# Side-chain changes in a helical minibinder against phosphoglycolate phosphatase

## The starting design

The starting design is a 70-residue helical minibinder modelled against phosphoglycolate phosphatase from Actinomycetota. All structures and binding effects described here are computed, and none has been measured.

Target sequence: MPDTVILDVDGTLVDSNYHHAVAWYRAFRRHDVTIPLWHLHRAIGMGGDQLVAHVSSQEVEDAHGDELRSEHSEEFDALIDEVSAFAETEQLLRGLRDQGLRLVLATSGGSRHAEHFLDLIDGRSYADDVVTSGDVEASKPAPDLIELALDRENSRDAVLVGDSVWDGQAGVRAGVPFLAVRTGGFSVDELVEAGAAYVAHDLPELLDHVRGEVSSPE

Starting binder sequence: SEEQLRRLERAAEKVEESARELREYIREHFSDDYEGDEEEERQRRGYLNSLIYLLRFHIFQLERAAEELQ

Predicted starting complex, target first:
Amino acid sequence: MPDTVILDVDGTLVDSNYHHAVAWYRAFRRHDVTIPLWHLHRAIGMGGDQLVAHVSSQEVEDAHGDELRSEHSEEFDALIDEVSAFAETEQLLRGLRDQGLRLVLATSGGSRHAEHFLDLIDGRSYADDVVTSGDVEASKPAPDLIELALDRENSRDAVLVGDSVWDGQAGVRAGVPFLAVRTGGFSVDELVEAGAAYVAHDLPELLDHVRGEVSSPE
Amino acid sequence: SEEQLRRLERAAEKVEESARELREYIREHFSDDYEGDEEEERQRRGYLNSLIYLLRFHIFQLERAAEELQ
């Protein structure tokens, strides 16, 4: 079994993906660009350095990318106090810690929003390290955040936990097994195609799997 | 008990299935003359790592089922 768990934050530990989608929608609207909310929602998990070109175009990234990222941050600031942790987040963090596992929180979000979520989930009480988009040149789906986490922990046996296909692609590229949760709204088939070795329905099932226990999701 | 033996048998079946999948994937995707691009090779290695993880997981579950029988 693994000695280190690398945990995504948005959509995995905190229920924030729709708030991010609305924030991006509003940022694009300031530039008369309309991206459908469902498309933005499915892109959440990518860092802002990757997302703009992905949901729109390289031309929009070149013209407005920095403005859009700043404006997303402003719009998200107005929503962030509505975000809550999933009910089972503390149970997961404590359960993993009690197994003697090293915990690294890895987020594509900026450091200010990461600090907010760390306070919300009391993450510094559980995590051995935190890596954010500011620590790397490229965020998910690039492997950079995962590779940094592995290097800092000197880990040889890590798994990545996340809620999106972008986590899966980052994990595959970093050579780290991906354990998915359904909390991001991606289907089991999509998560498996993105490289998930296991797909948990919820956080308690993920914890059972990491403990090597049999779950009965009948 | 009969139930403990059934759980052990199911765990053994999972190990066998996972080992077969790993072996077949290696044979099919890591031939000596493959010359695909780096991104395709990276994806194949990633999927290989997932199959290795699953085999190790099922071996661990088999060990636990065997301990329960004692």

The binder lays its second helix across the target. Near the middle, its Tyr53 rests among the target's Val159, Pro177, Leu179, Ala197 and His209, while its Phe57 and Phe60 lie against Met1 and Gly212. Binder Glu39 and Arg56 form salt bridges with target Arg173 and Asp157, respectively, and binder Asn49, Ser50 and Arg64 hydrogen-bond to the target's backbone.

Each candidate makes one change to the incumbent, the best design so far, and is compared with it.

## Phenylalanine 60 to leucine

In a word, the prediction for changing binder phenylalanine 60 to leucine is "worse". Phe60, late in the second helix, covers the target's Met1 and Gly212; with leucine, the binder has no reliable placement. Glycine leaves its backbone exposed, and a flat ring probably covers that surface better than a branched chain.

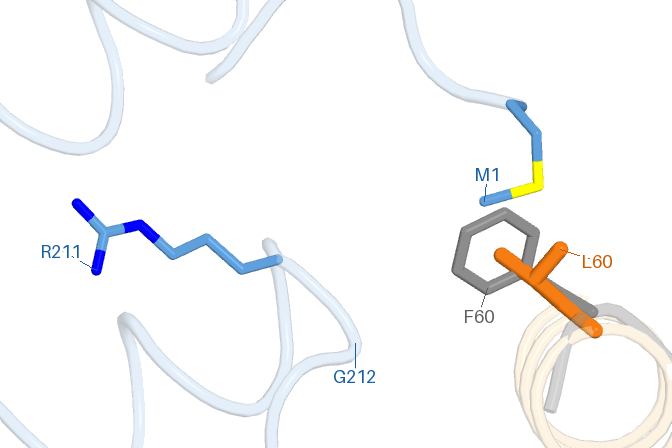
Phenylalanine 60 to leucine near Met1, Arg211 and Gly212, with the old side chain gray, the new one orange and target residues blue. Here and below, any dashes link polar atoms that lie close in one sampled model; the description keeps to bonds found in a majority of the models.

## Tyrosine 53 to isoleucine

With binder tyrosine 53 changed to isoleucine, predicted binding is far worse. The tyrosine fills a largely nonpolar patch floored by the target's strand residues Val159 and Leu179, and hydrogen-bonds to His209. Isoleucine has neither its reach nor its hydroxyl, which may explain why no dependable complex emerges.

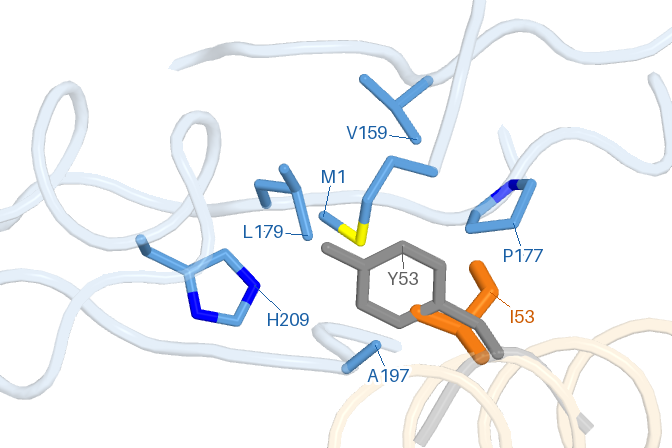
Tyrosine 53 to isoleucine, laid onto the earlier pose, with target Val159, Pro177, Leu179, Ala197 and His209.

## Tyrosine 53 to tryptophan

Predicted binding strength for the tyrosine 53 to tryptophan candidate seems far lower than for the incumbent. Its position on the target is uncertain. The bulkier ring lacks tyrosine's hydroxyl and may not fit between the target's Pro177 and His209, so being aromatic appears insufficient here.

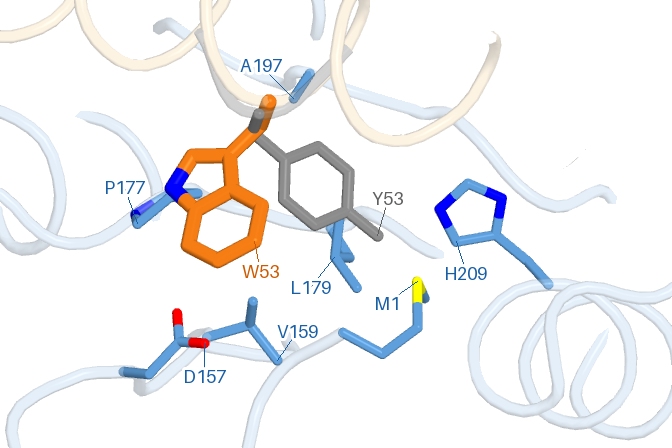
Tyrosine 53 to tryptophan, laid onto the earlier pose, with target Val159, Pro177, Leu179 and His209.

## Leucine 54 to isoleucine

Changing binder leucine 54 to isoleucine deserves a look, because it is predicted to impair binding. Leu54, in the second helix, only grazes the target's Ala197, yet the candidate has no well-defined pose. So faint a contact does not explain the loss; isoleucine's branching near the backbone may suit the helix less well.

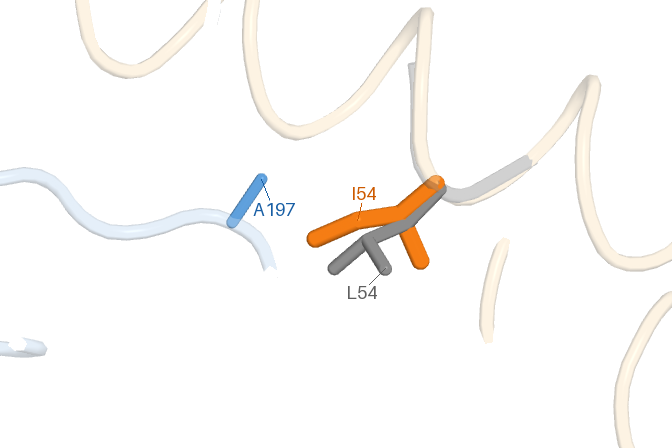
Leucine 54 to isoleucine, laid onto the earlier pose, beside target Ala197.

## Serine 50 to aspartate

The forecast for binder serine 50 to aspartate is a large impairment. Ser50 faces a target loop from the second helix, hydrogen-bonding to the backbone of Gly195 and touching Ala197. With aspartate, the model cannot place the binder securely. A negative charge pressed against backbone carbonyls and a methyl group is probably costly to bury.

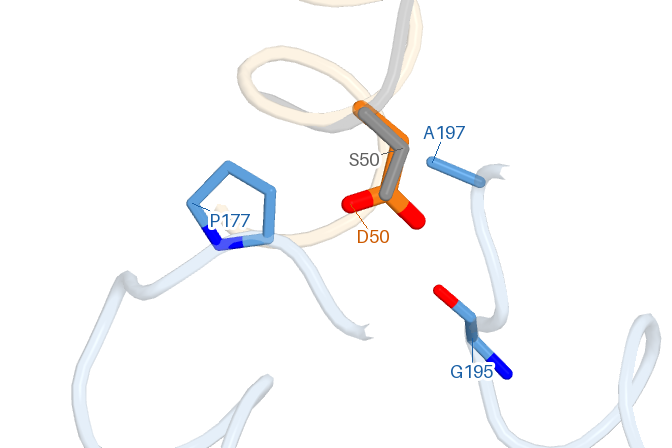
Serine 50 to aspartate, laid onto the earlier pose, with target Pro177, Gly195 and Ala197.

## Arginine 42 to histidine

The arginine 42 to histidine candidate, set against the incumbent, is predicted to be a much weaker binder. Arg42, early in the binder's second helix, merely brushes the target's Val172 and Arg173, but histidine leaves the docking unresolved. These contacts do not account for so large an effect, though arginine's length or charge may matter.

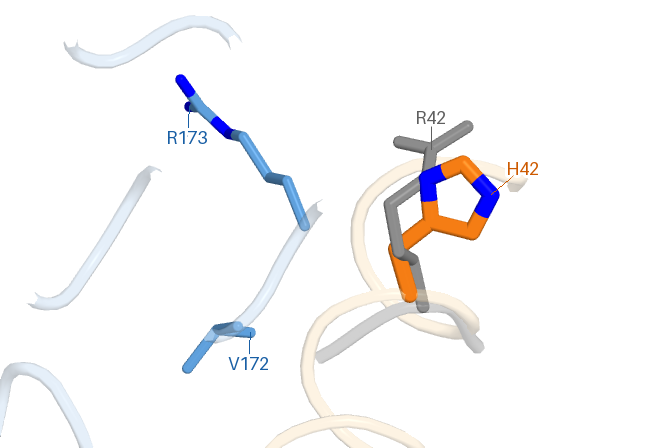
Arginine 42 to histidine beside target Val172 and Arg173.

## Phenylalanine 60 to isoleucine

For binder phenylalanine 60 to isoleucine, the computed verdict is "worse". No trustworthy arrangement replaces the ring's contact with target Met1 and Gly212. As with leucine, a nonpolar side chain alone seems to fall short.

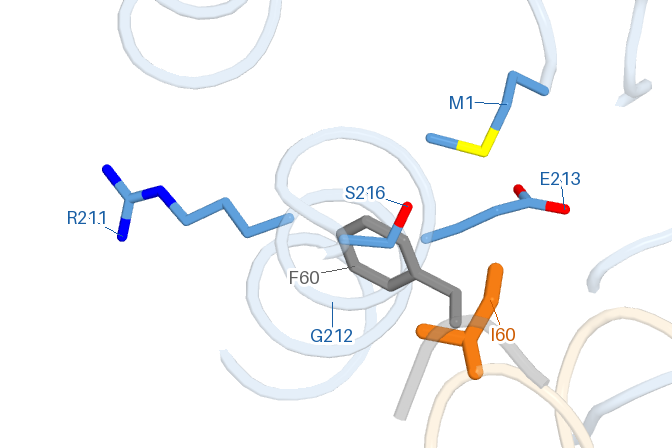
Phenylalanine 60 to isoleucine with target Met1, Arg211, Gly212 and Glu213.

## Phenylalanine 60 to glutamate

When binder phenylalanine 60 becomes glutamate, modelled binding is worse. The pose is again doubtful, and a carboxylate is a poor match for the target's Met1 and Gly212. Since the uncharged replacements also lose ground, the missing ring is the likeliest common cause. Phe60 stays.

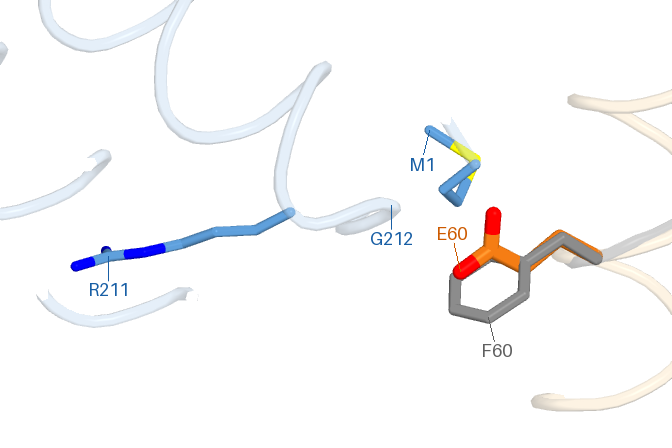
Phenylalanine 60 to glutamate, laid onto the earlier pose, with target Met1, Arg211 and Gly212.

## Arginine 56 to asparagine

Computed binding strength for the arginine 56 to asparagine candidate is about level with the incumbent's. From the binder's second helix, Arg56 reaches the target's loop residue Asp157, whereas the short, neutral asparagine makes no lasting contact. The salt bridge thus appears dispensable, perhaps because water competes for both charges. The change is not kept.

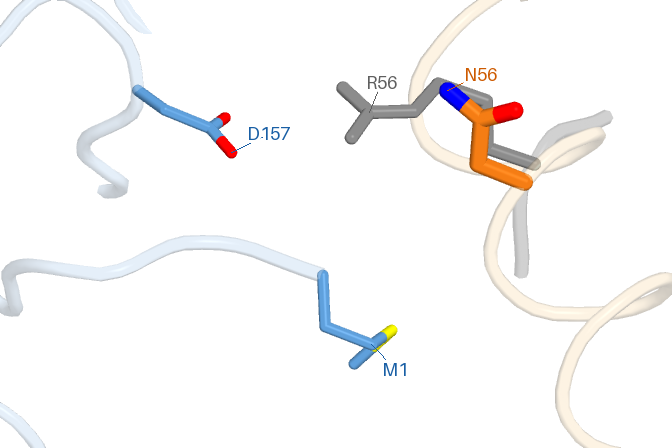
Arginine 56 to asparagine near target Met1 and Asp157.

## Leucine 54 to arginine

Changing binder leucine 54 to arginine merits attention, because it is predicted to improve binding. Arginine skims the target's Ala197 just as leucine does, but binder Phe57 now also touches target Val214 and Ser215. The benefit may be indirect: unlike isoleucine, arginine favors helices and is comfortable in water at the interface's edge. This candidate becomes the incumbent.

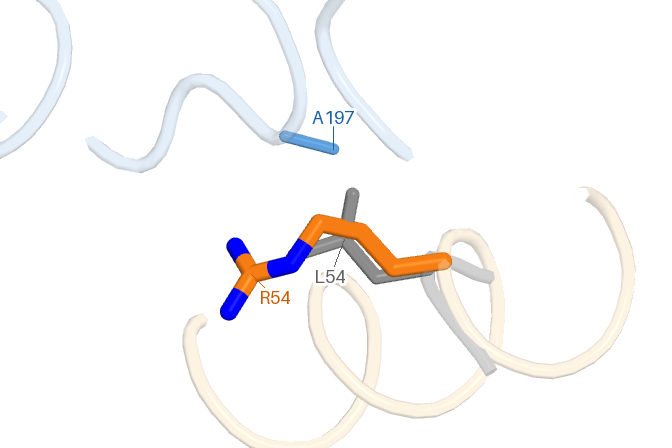
Leucine 54 to arginine beside target Ala197.

## Phenylalanine 57 to tyrosine

Binder phenylalanine 57 to tyrosine is, by prediction, a probable wash. The ring stays on the target's His209 and Gly212 but leaves Met1, Val214 and Ser215, and the added hydroxyl finds no steady partner. Elsewhere, binder Arg42 gains a salt bridge with target Glu147, which may offset the loss. The incumbent keeps Phe57.

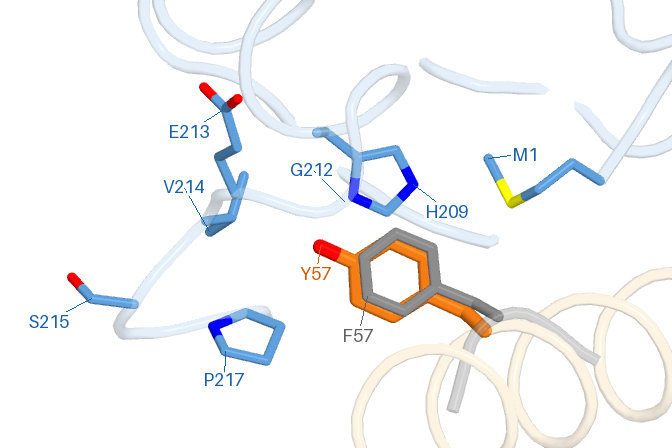
Phenylalanine 57 to tyrosine with target Met1, His209, Gly212, Val214 and Ser215.

## Arginine 56 to tyrosine

Compared with the incumbent, the arginine 56 to tyrosine candidate is expected to bind more weakly. Tyrosine gives up the salt bridge to target Asp157 without a stable replacement, and binder Phe57 slips off target Ser215. Asparagine loses the same bridge with little effect, so the ring's bulk is the more plausible problem. Arg56 remains.

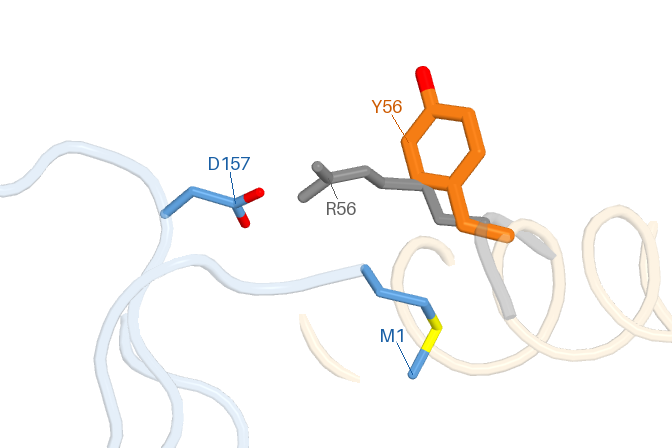
Arginine 56 to tyrosine near target Met1 and Asp157.

## Serine 50 to glycine

Summed up in a word, binder serine 50 to glycine is predicted to be better. Glycine forfeits the hydrogen bond to target Gly195 and scarcely meets Ala197. However, binder Gln43 now packs against target Val172, and binder Tyr47 against Gly195. Removing a polar group from this close approach may let the helix settle, consistent with the penalty for aspartate. Gly50 joins Arg54 in the incumbent.

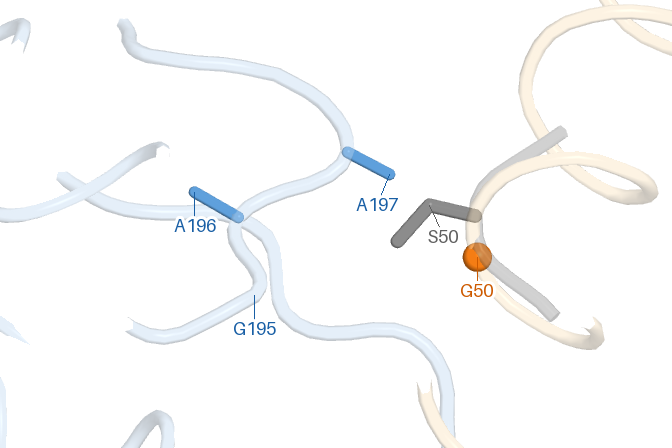
Serine 50 to glycine with target Gly195, Ala196 and Ala197.

## Lysine 14 to glutamate

With binder lysine 14 changed to glutamate, predicted binding is essentially unaffected. This position lies in the first helix, and neither side chain holds a contact with the target, so reversing the charge probably has little to act on. The incumbent stands.

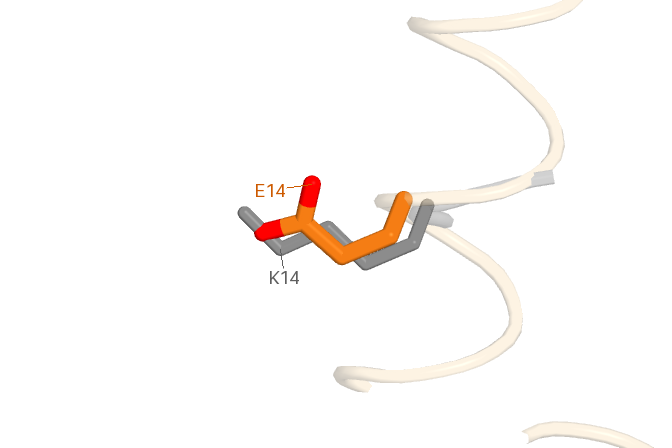
Lysine 14 to glutamate, with no target residue close enough to be drawn.

## Glycine 50 to proline

The glycine 50 to proline candidate seems level with the incumbent in predicted binding strength. Where glycine hardly reaches target Ala197, proline packs against both it and Gly195. Binder Tyr47 gains contact with target Val172, Asn49 packs on target Gly175, and Arg54 hydrogen-bonds to the backbone of target Ala196, while binder Gln43 leaves Val172. A compact, nonpolar residue appears to suit the site, but proline's tendency to distort helices may cancel the gains. Gly50 is retained.

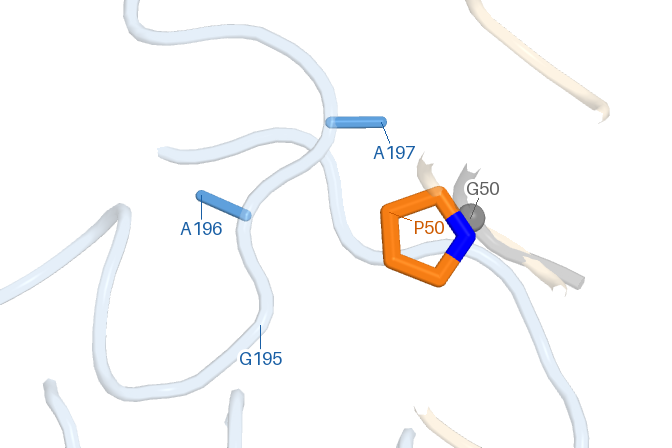
Glycine 50 to proline with target Gly195, Ala196 and Ala197.

## Glutamine 43 to isoleucine

Changing binder glutamine 43 to isoleucine is worth examining, because it improves modelled binding. Both side chains reach the target's helical Val172 from early in the second helix, but isoleucine offers the valine a wholly nonpolar partner, the likely source of the gain. Binder Tyr47 also closes on Val172, and Arg10, in the first helix, meets target Pro217. Ile43 is carried forward.

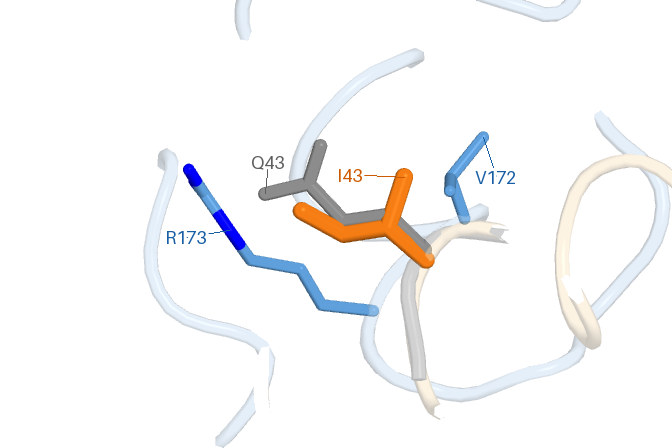
Glutamine 43 to isoleucine beside target Val172 and Arg173.

## Tyrosine 53 to valine

For binder tyrosine 53 to valine, the prediction is a severe impairment. The binder adopts a different pose, with Val53 against the target's Ser111 and Glu115 instead of the patch around Val159 and His209. Together with isoleucine and tryptophan, this suggests that the original site depends on tyrosine's particular shape and hydroxyl. The change is discarded.

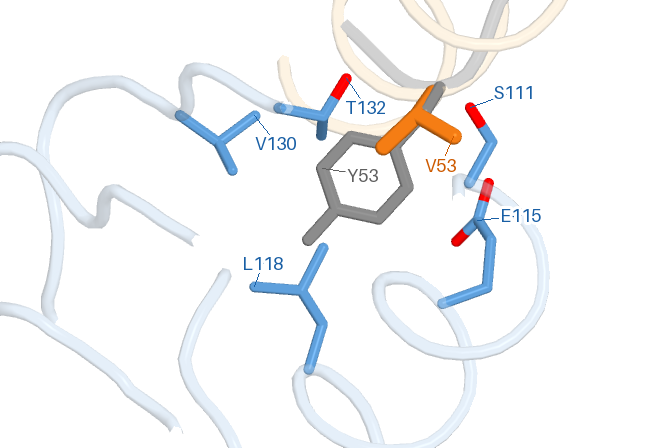
Tyrosine 53 to valine, with the old binder laid onto the new pose, near target Ser111, Glu115, Leu118, Val130 and Thr132.

## Tyrosine 47 to arginine

The tyrosine 47 to arginine candidate is predicted to bind about as well as the incumbent. In the binder's second helix, Tyr47 covers the target's Val172, Ala194 and Gly195 and hydrogen-bonds to the backbone of Glu193. Arginine keeps the Val172 contact and the hydrogen bond but loses the rest, and binder Arg10 leaves target Pro217. A long side chain ending in a hydrogen-bond donor seems sufficient. Tyr47 stays.

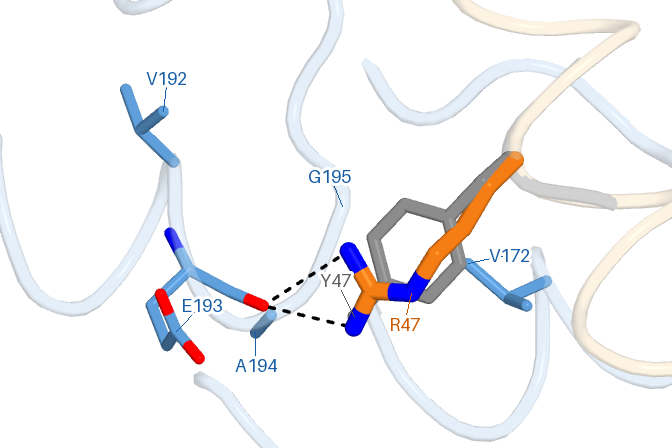
Tyrosine 47 to arginine with target Val172, Glu193, Ala194 and Gly195.

## The final design

The best design combines leucine 54 to arginine, serine 50 to glycine and glutamine 43 to isoleucine. It is predicted to bind far better than the starting design, and its interface is modelled with confidence.

Final binder sequence: SEEQLRRLERAAEKVEESARELREYIREHFSDDYEGDEEEERIRRGYLNGLIYRLRFHIFQLERAAEELQ

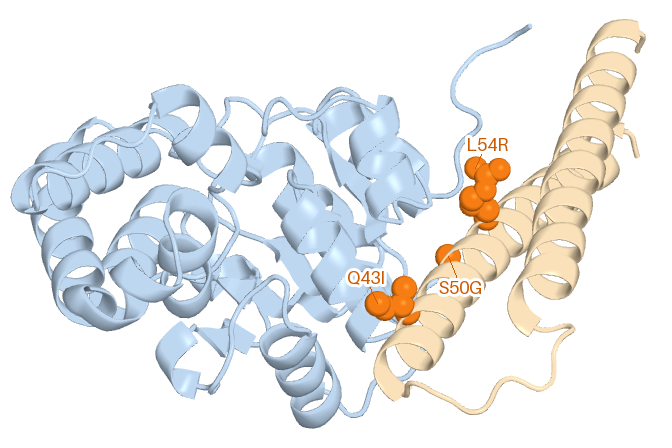
The final complex, with the target pale blue, the binder pale orange and the side chains that differ from the start as orange spheres.

## What the target asks of a binder

The predictions favor an aromatic center on the binder's second helix. Position 53 calls for tyrosine, which fills the target's Val159, Pro177 and Leu179 patch and hydrogen-bonds to His209. Phenylalanine is preferred at 60, over target Gly212, while either phenylalanine or tyrosine serves at 57.

Earlier in that helix, the predictions favor nonpolar isoleucine at 43 against target Val172, and tyrosine or arginine at 47 to reach both Val172 and the Glu193 backbone. Position 50 does best with glycine or proline beside the target's Gly195 loop, and position 54 with arginine. Arg42, which pairs with target Glu147 in the final model, is best retained, whereas the salt bridge from binder position 56 appears optional.

The changes to avoid, on these predictions, are smaller or bulkier replacements for Tyr53, loss of the ring at 60, aspartate at 50, histidine at 42, isoleucine at 54 and tyrosine at 56.